Designing a minibinder against a zinc finger CGNR domain-containing protein

The binder covers a largely helical surface of this Clostridium protein, where aromatic and aliphatic side chains lie among charged ones, with loops alongside.

Target sequence: MDLICFDFINSKWYKEQDGIEPFTKQEWVNKFLITWNLATLPIAEQEDLNELINLRDLLVSIVEHIQERGSISREHIVELNNFMSKTPVYRKIQVYEKQLVLDYECSFYNWKHVINRILGSFAELICNHSIDNIKVCENSSCRFVFYDSSKNHSKRWCCDTCRNLIKVRNFRAKHKEKFK

Starting binder, 94 residues: RRDASRRSARRLLQYALALKAQENGRSESAPEVFIDDDGRLRAAGASEEETEEAIRSFVERFKSDPLGRRLLRRFYRHMKDQLTDEQRRLFRDV

Backbone model:
């Protein structure tokens, strides 16, 4: 299940690689926005950049709490609601090919719109899906947050690439020990 | 919608082409990416050989990092029927 909130949380991985915040890199930002069909934006100014970083830290801490305790704390809910209050949405009836659709829209065109999309994605995830299926990849070089859709909650890696990489590494280590 | 997803995929390729042109010191606008009358993916003003190289360059540019690989997988999911067999092979290791 591909969600904008996961790509957002997992942006932390890039900062861990070289110490540079990925949201300050125009090429990275453009790839992120295009992935989610969002309008391209210049690099966020300090206020919006701080909000992005603070939001990522909050979402990371919520995922960590879920891993540790299997729940979301009331304090995290308050913090999420504080973020959402800064980007209010309004209801709008849209006509779409002769059908009426109830939409929720944000009036912003800037980074606040992107923050609203991330918040909406995460809120929908924790409210309408099982938080027990929110997992962290067991490849220590990856650690991406993902949703495990498997029946037995048995998925250990975010993708087949990570699973195959670990299996190759384990095979090599086992055979290297054989020839000591 | 299916058409909206295809427009997003074309926009991604168009962006990658614009970025490569800027790196080569060219200031031209990103070429239009469209589906021709035979149902094939094309770049405006490009031969078939140039389109093949553009797709190869697009794949090579984006496969180097995890977000780029996710973008390529999404592109392939939406565009595979508009690619030749040769072009599809470029996505084999993504």
């Amino acid at each position: 299940m591909d969600l904008i909130c996961f790509d957002f949380i997992n942006s932390k991985w890039y900062k861990e690689q070289d110490g540079i915040e990925p949201f300050t890199k125009q090429e990275w930002v453009n790839k992120f926005l295009i992935t989610w069909n969002l309008a391209t934006l210049p690099i966020a100014e300090q206020e919006d950049l701080n909000e992005l970083i603070n939001l990522r830290d909050l979402l990371v801490s919520i995922v960590e709490h879920i891993q540790e305790r299997g729940s979301i704390s009331r304090e995290h809910i308050v913090e999420l609601n504080n973020f959402m209050s800064k980007t209010p949405v309004y209801r709008k009836i849209q006509v779409y090919e002769k059908q009426l659709v109830l939409d929720y829209e944000c009036s912003f065109y800037n980074w606040k719109h992107v923050i609203n999309r991330i918040l909406g994605s995460f809120a929908e995830l924790i409210c309408n899906h099982s938080i027990d299926n929110i997992k962290v990849c067991e490849n220590s070089s990856c650690r991406f947050v993902f949703y495990d859709s498997s029946k037995n909650h048995s998925k250990r890696w975010c993708c087949d690439t990570c699973r195959n990489l670990i299996k190759v590494r384990n095979f090599r280590a086992k055979h290297k020990e054989k020839f000591k | 919608r299916r058409d909206a997803s295809r427009r997003s995929a074309r926009r991604l390729l168009q962006y990658a082409l614009a970025l490569k042109a800027q790196e080569n010191g060219r200031s031209e606008s990103a070429p239009e990416v469209f589906i021709d009358d035979d149902g094939r993916l094309r770049a405006a003003g490009a031969s078939e050989e140039e389109t093949e190289e553009a797709i190869r360059s697009f794949v090579e540019r984006f496969k180097s990092d995890p977000l780029g690989r996710r973008l390529l997988r999404r592109f392939y999911r939406h565009m595979k029927d508009q690619l030749t067999d040769e072009q599809r092979r470029l996505f084999r290791d993504v």

Initially, the binder's helix 1 lies against target Asn30 and Ile34, helix 2 meets target Glu27 and Lys31, and helix 3 reaches target Asp2, Asp7 and several aromatic residues. The structures are computed, and every verdict on binding is a prediction drawn from scoring a modeled interface, with nothing measured. Each mutant is made from, and compared with, the working design, meaning the best so far.

1. Problem: What does R70H, in helix 3, do to the starting design? Solution: The mutant is far superior by the score and becomes the working design. Binder Arg70 forms salt bridges with target Asp2 and Asp7, whereas His70 rests against target Phe144. The binder shifts, rearranging its helix 1 contacts, and its Arg74 now pairs with those aspartates. The gain may reflect both ring packing and the new placement.

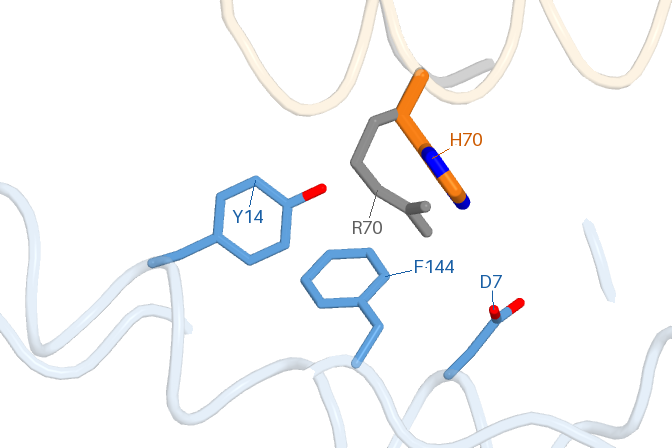
R70H near target Asp7, Tyr14 and Phe144, with the old binder laid onto the new pose, the old side chain gray, the new one orange and target residues blue. Dashes in these pictures mark polar contacts in a single prediction; the text goes by what most predictions agree on, which may be fewer bonds.

2. Problem: How does R74Y, a turn further along helix 3, fare? Solution: It is far inferior by the score. Binder Arg74 pairs with target Asp2 and Asp7, but with tyrosine the binder cannot be placed reliably. A neutral ring probably cannot replace a positive charge beside these acids.

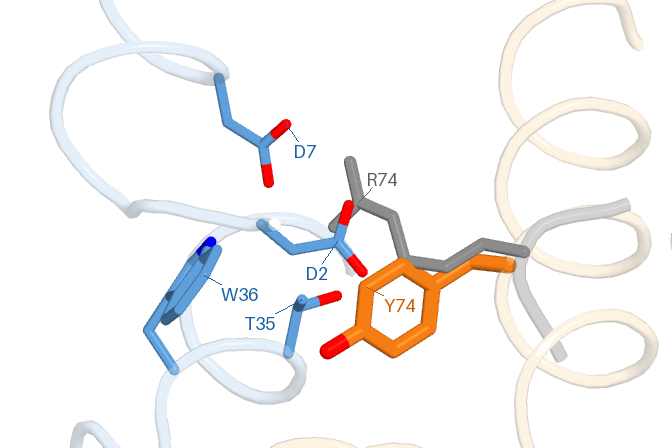
R74Y laid onto the earlier pose, with target Asp2, Asp7, Thr35 and Trp36.

3. Problem: What follows from D65Y, in the loop before helix 3? Solution: By the score, this mutant is far inferior. Binder Asp65 forms a salt bridge with target Lys31, which tyrosine cannot do. No dependable arrangement emerges, so lost charge and added bulk are only possible explanations.

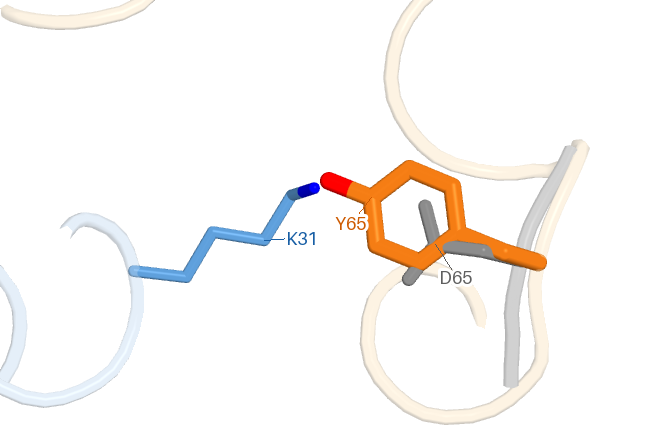
D65Y laid onto the earlier pose, with target Lys31.

4. Problem: How does L71T, in helix 3, compare? Solution: It proves far inferior by the score. Binder Leu71 lies against target Lys31, while Thr71 instead touches and hydrogen-bonds to target Thr35. The binder moves, and its Ser8 and Arg11 lose hydrogen bonds to that threonine's backbone. Leucine probably suits the lysine's hydrocarbon stem better than a short polar residue does.

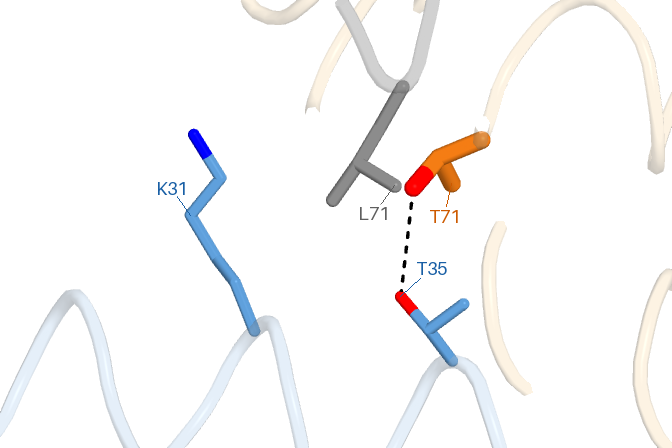
L71T with target Lys31 and Thr35.

5. Problem: What happens when helix 1 takes both R11I and Y15D? Solution: The pair is far inferior by the score. Binder Ile11 touches target Ile34 and Asn37 but lacks arginine's hydrogen bond to the target Thr35 backbone. Binder Asp15, like the tyrosine, meets target Ile34. A carboxylate may suit that nonpolar neighbor poorly, though this mutant cannot separate the changes.

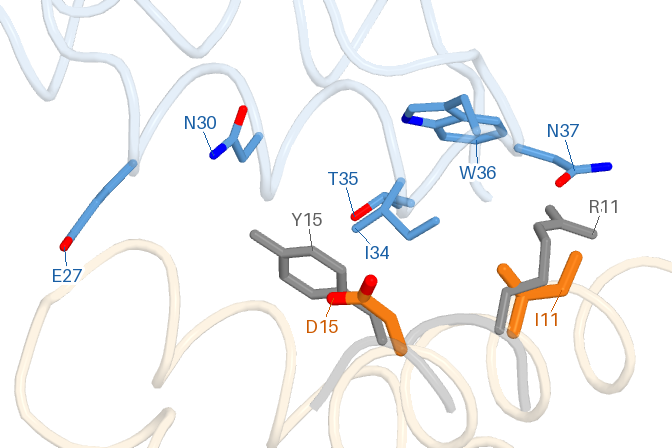
R11I and Y15D with target Asn30, Ile34, Thr35 and Asn37.

6. Problem: What is the effect of R74N in helix 3? Solution: The score rates it far inferior. Binder Asn74 only grazes target Asp2, arginine's salt bridges to target Asp2 and Asp7 disappear, and the binder shifts. A short, neutral amide seems insufficient here.

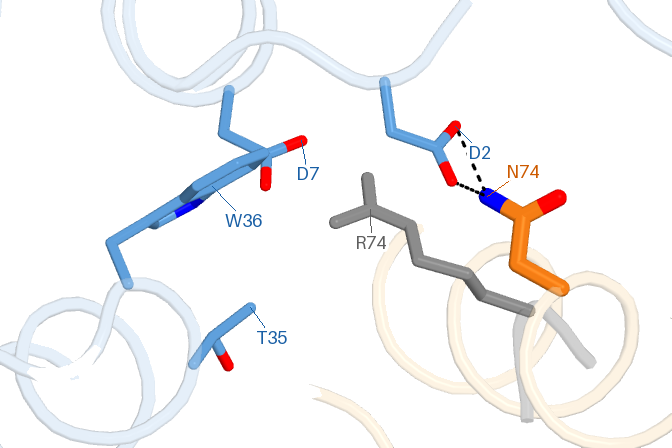
R74N with target Asp2, Asp7, Thr35 and Trp36.

7. Problem: How does R74E fare at the same site? Solution: This mutant is also far inferior by the score. No trustworthy placement is found for it. Glutamate would put negative charge where arginine pairs with target Asp2 and Asp7, so repulsion is a likely cause.

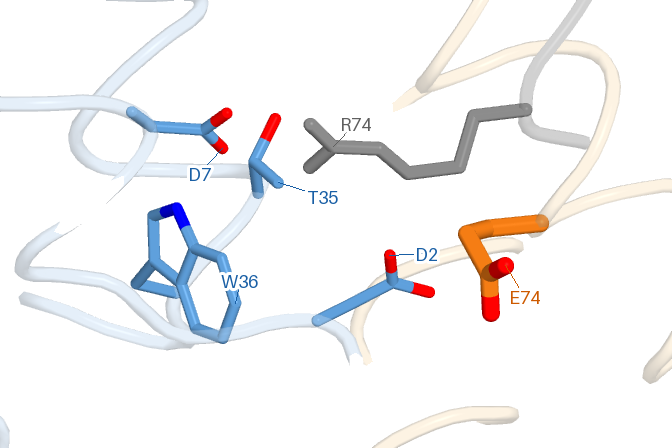
R74E with target Asp2, Asp7, Thr35 and Trp36.

8. Problem: What comes of combining S8R in helix 1 with L67Y in helix 3? Solution: The mutant is superior by the score, and both changes enter the working design. Binder Arg8 trades serine's hydrogen bond to the target Thr35 backbone for packing against target Thr35 and Trp36. Binder Tyr67 keeps leucine's contacts with target Tyr14, Trp28 and Lys31 and adds Phe32. A ring may fill this aromatic patch better, but neither change can be credited alone.

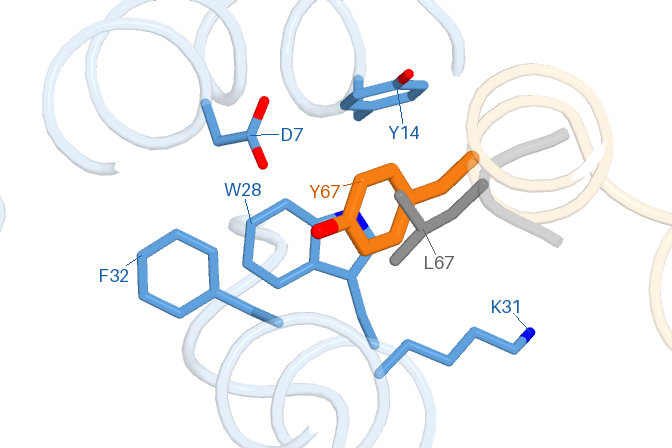
L67Y with target Tyr14, Trp28, Lys31 and Phe32.

9. Problem: What does P66S do at the start of helix 3? Solution: The score is about level, so proline stays. Binder Pro66 touches target Tyr14, and serine touches target Trp13 as well. The proline ring appears dispensable, and the extra contact brings no evident benefit.

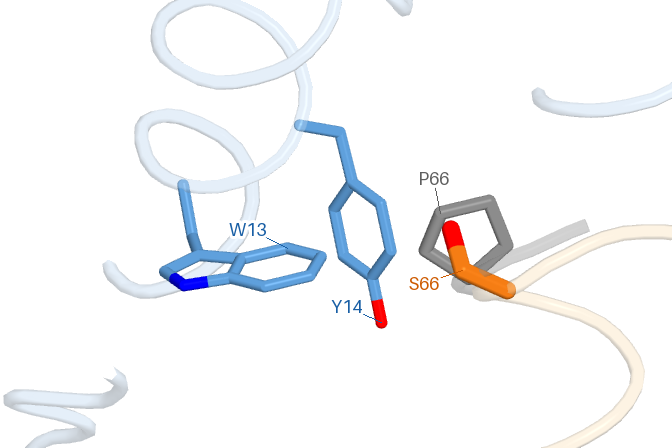
P66S with target Trp13 and Tyr14.

10. Problem: How does R11I, in helix 1, fare alone? Solution: It is roughly equivalent by the score and is not kept. Isoleucine preserves contact with target Asn37 but loses the hydrogen bond to the target Thr35 backbone, apparently at little cost. This points toward Y15D as the liability in mutant 5, although the working design has since changed.

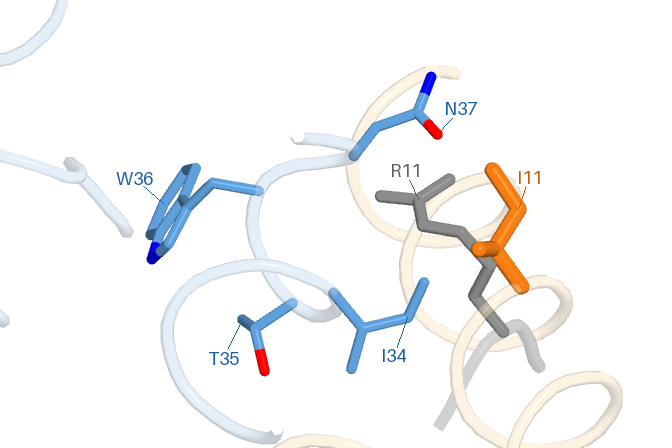
R11I with target Ile34, Thr35, Trp36 and Asn37.

11. Problem: Where does Y15M, in helix 1, rank? Solution: By the score it is inferior. Methionine, like tyrosine, lies against target Ile34. Binder Arg11 loses its hydrogen bond to the target backbone, but mutant 10 tolerates that loss, so the contacts leave this result unexplained.

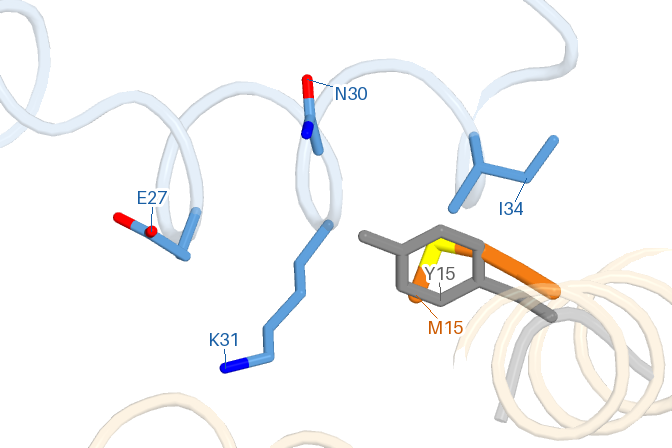
Y15M with target Glu27, Asn30, Lys31 and Ile34.

12. Problem: What does the charge reversal R73D do in helix 3? Solution: The score hardly moves, and the working design keeps arginine. Binder Arg73 rests against target Thr161, while aspartate hydrogen-bonds to it. This neutral, polar partner seems to accept either charge.

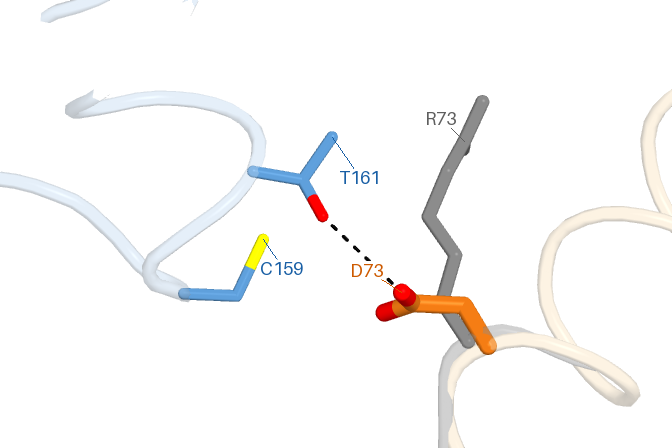
R73D with target Cys159 and Thr161.

13. Problem: How does L71E, in helix 3, compare? Solution: The mutant is far inferior by the score. Glutamate replaces leucine's packing against target Lys31 with a salt bridge, but binder Asp65 loses its own bridge to that lysine, and binder Tyr67 loses contact with it too. The new ion pair appears to displace more useful interactions.

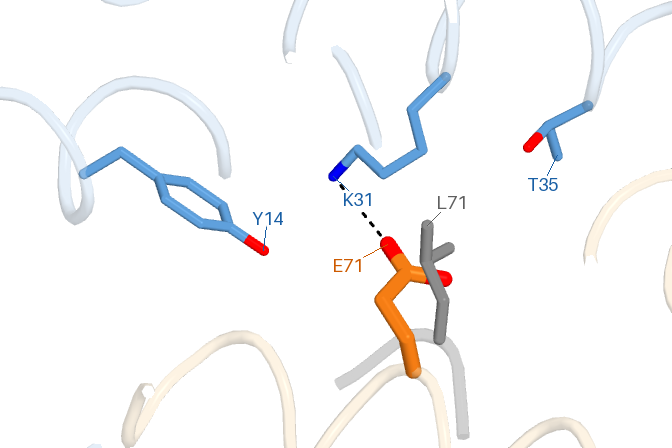
L71E with target Tyr14, Lys31 and Thr35.

14. Problem: What results from Y15Q in helix 1 together with Y67M in helix 3? Solution: The combination is inferior by the score. Binder Gln15 still meets target Ile34, and binder Met67 retains target Tyr14, Trp28, Lys31 and Phe32. Flexible chains may fit less snugly than rings, but the unchanged partners explain little, and the blame cannot be divided.

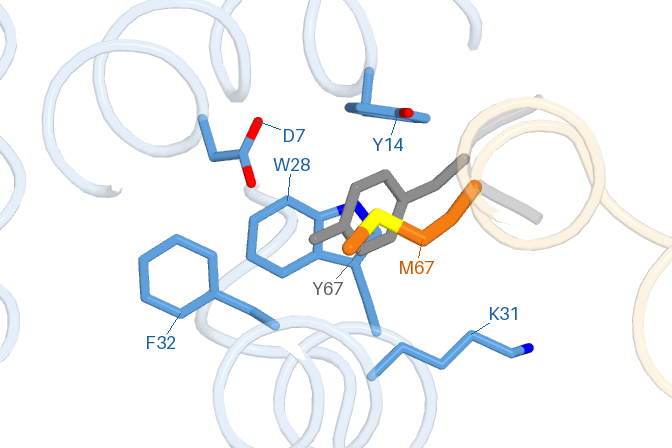
Y67M with target Tyr14, Trp28, Lys31 and Phe32.

15. Problem: What is the effect of R74K in helix 3? Solution: It is comparable by the score, and arginine remains. Lysine keeps the salt bridge to target Asp2 but not Asp7. Meanwhile binder Tyr67 hydrogen-bonds to target Asp7, and binder Arg8 pairs with target Asp2. Set beside tyrosine, asparagine and glutamate, lysine suggests that positive charge is the main requirement.

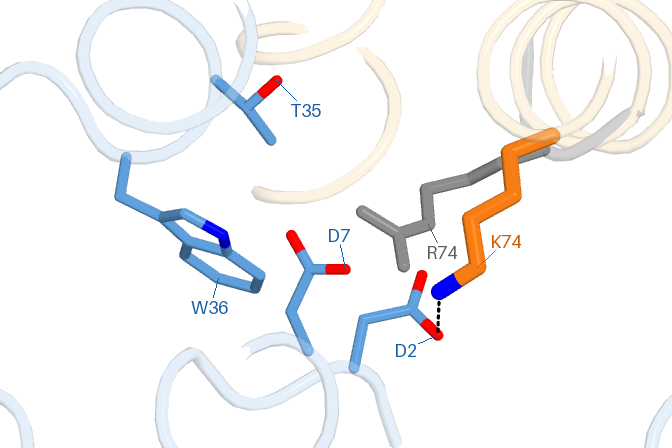
R74K with target Asp2, Asp7, Thr35 and Trp36.

16. Problem: Where does Y15R, in helix 1, rank? Solution: Superior by the score, it becomes the working design. Binder Arg15 keeps tyrosine's contact with target Ile34 and adds hydrogen bonds to target Asn37 and the Leu38 backbone. Its long stem plausibly supplies packing while its tip reaches the loop. Binder Leu12 also settles against target Ile34 and Thr35, and binder Leu19 against target Asn30.

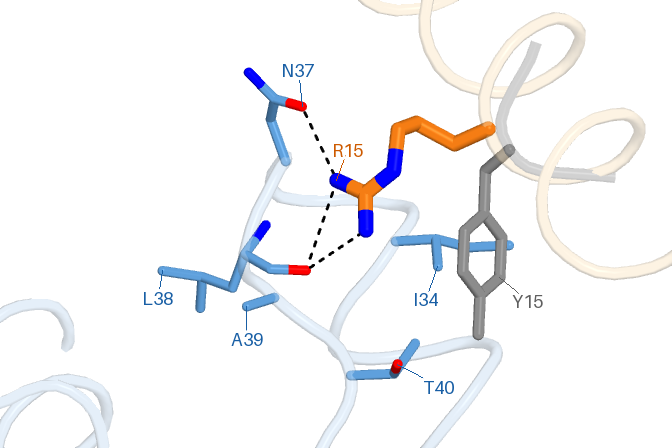
Y15R near target Ile34, Asn37 and Leu38, with the old binder laid onto the new pose.

17. Problem: What happens with F62L in helix 2 plus Y67Q in helix 3? Solution: The score marks the pair as far inferior. In the working design, Phe62 and Tyr67 both press against target Lys31, and the tyrosine also meets the aromatic patch. The mutant has no reliable placement. Losing ring surface may be responsible, though neither change is tested alone.

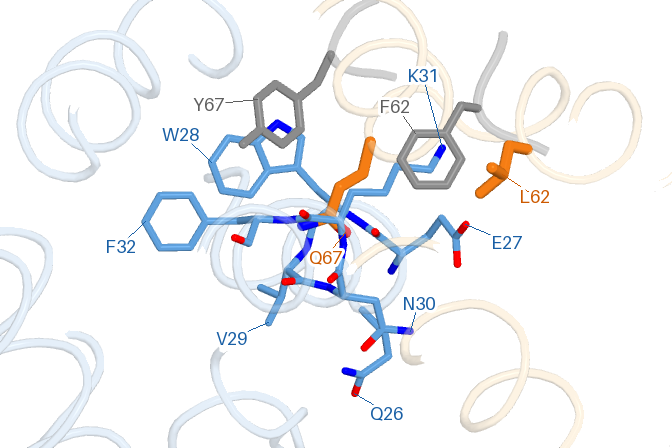
F62L and Y67Q laid onto the earlier pose, with target Glu27, Trp28, Lys31 and Phe32.

The best design overall is mutant 16, carrying S8R, Y15R, L67Y and R70H. It is far superior to the start by the score, and its interface is predicted with confidence.

Final sequence: RRDASRRRARRLLQRALALKAQENGRSESAPEVFIDDDGRLRAAGASEEETEEAIRSFVERFKSDPYGRHLLRRFYRHMKDQLTDEQRRLFRDV

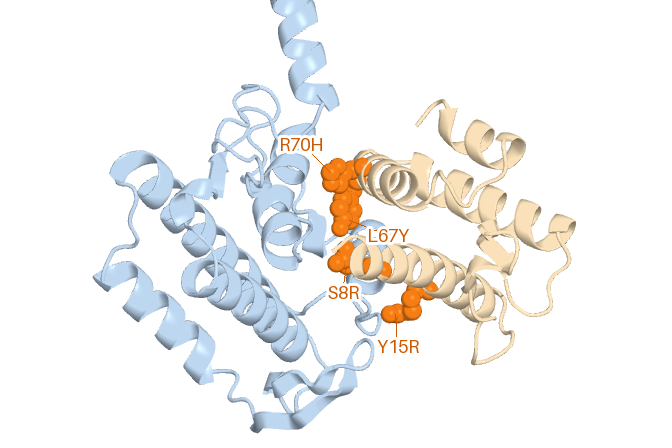
The whole final complex, with the target pale blue, the binder pale orange and side chains that differ from the start as orange spheres.

The predictions favor a binder whose helix 3 matches both the acidic and the aromatic parts of this surface. Binder position 74 needs arginine or lysine facing target Asp2 and Asp7. Histidine is preferred to arginine at binder position 70, beside target Phe144. Tyrosine at binder position 67 appears to suit target Tyr14, Trp28 and Phe32, although that evidence comes entirely from paired changes. Around target Lys31, the favored arrangement combines binder Asp65 for charge with binder Leu71 and probably Phe62 for packing.

On helix 1, the predictions favor binder Arg15, which spans target Ile34 and the following loop, while binder Arg8 is retained without a separate test. Binder positions 11, 66 and 73 tolerate the single changes tried. The changes to avoid in the binder are neutral or acidic residues at 74, threonine or glutamate at 71, tyrosine at 65, methionine and probably aspartate at 15, and removing the rings at 62 and 67 together.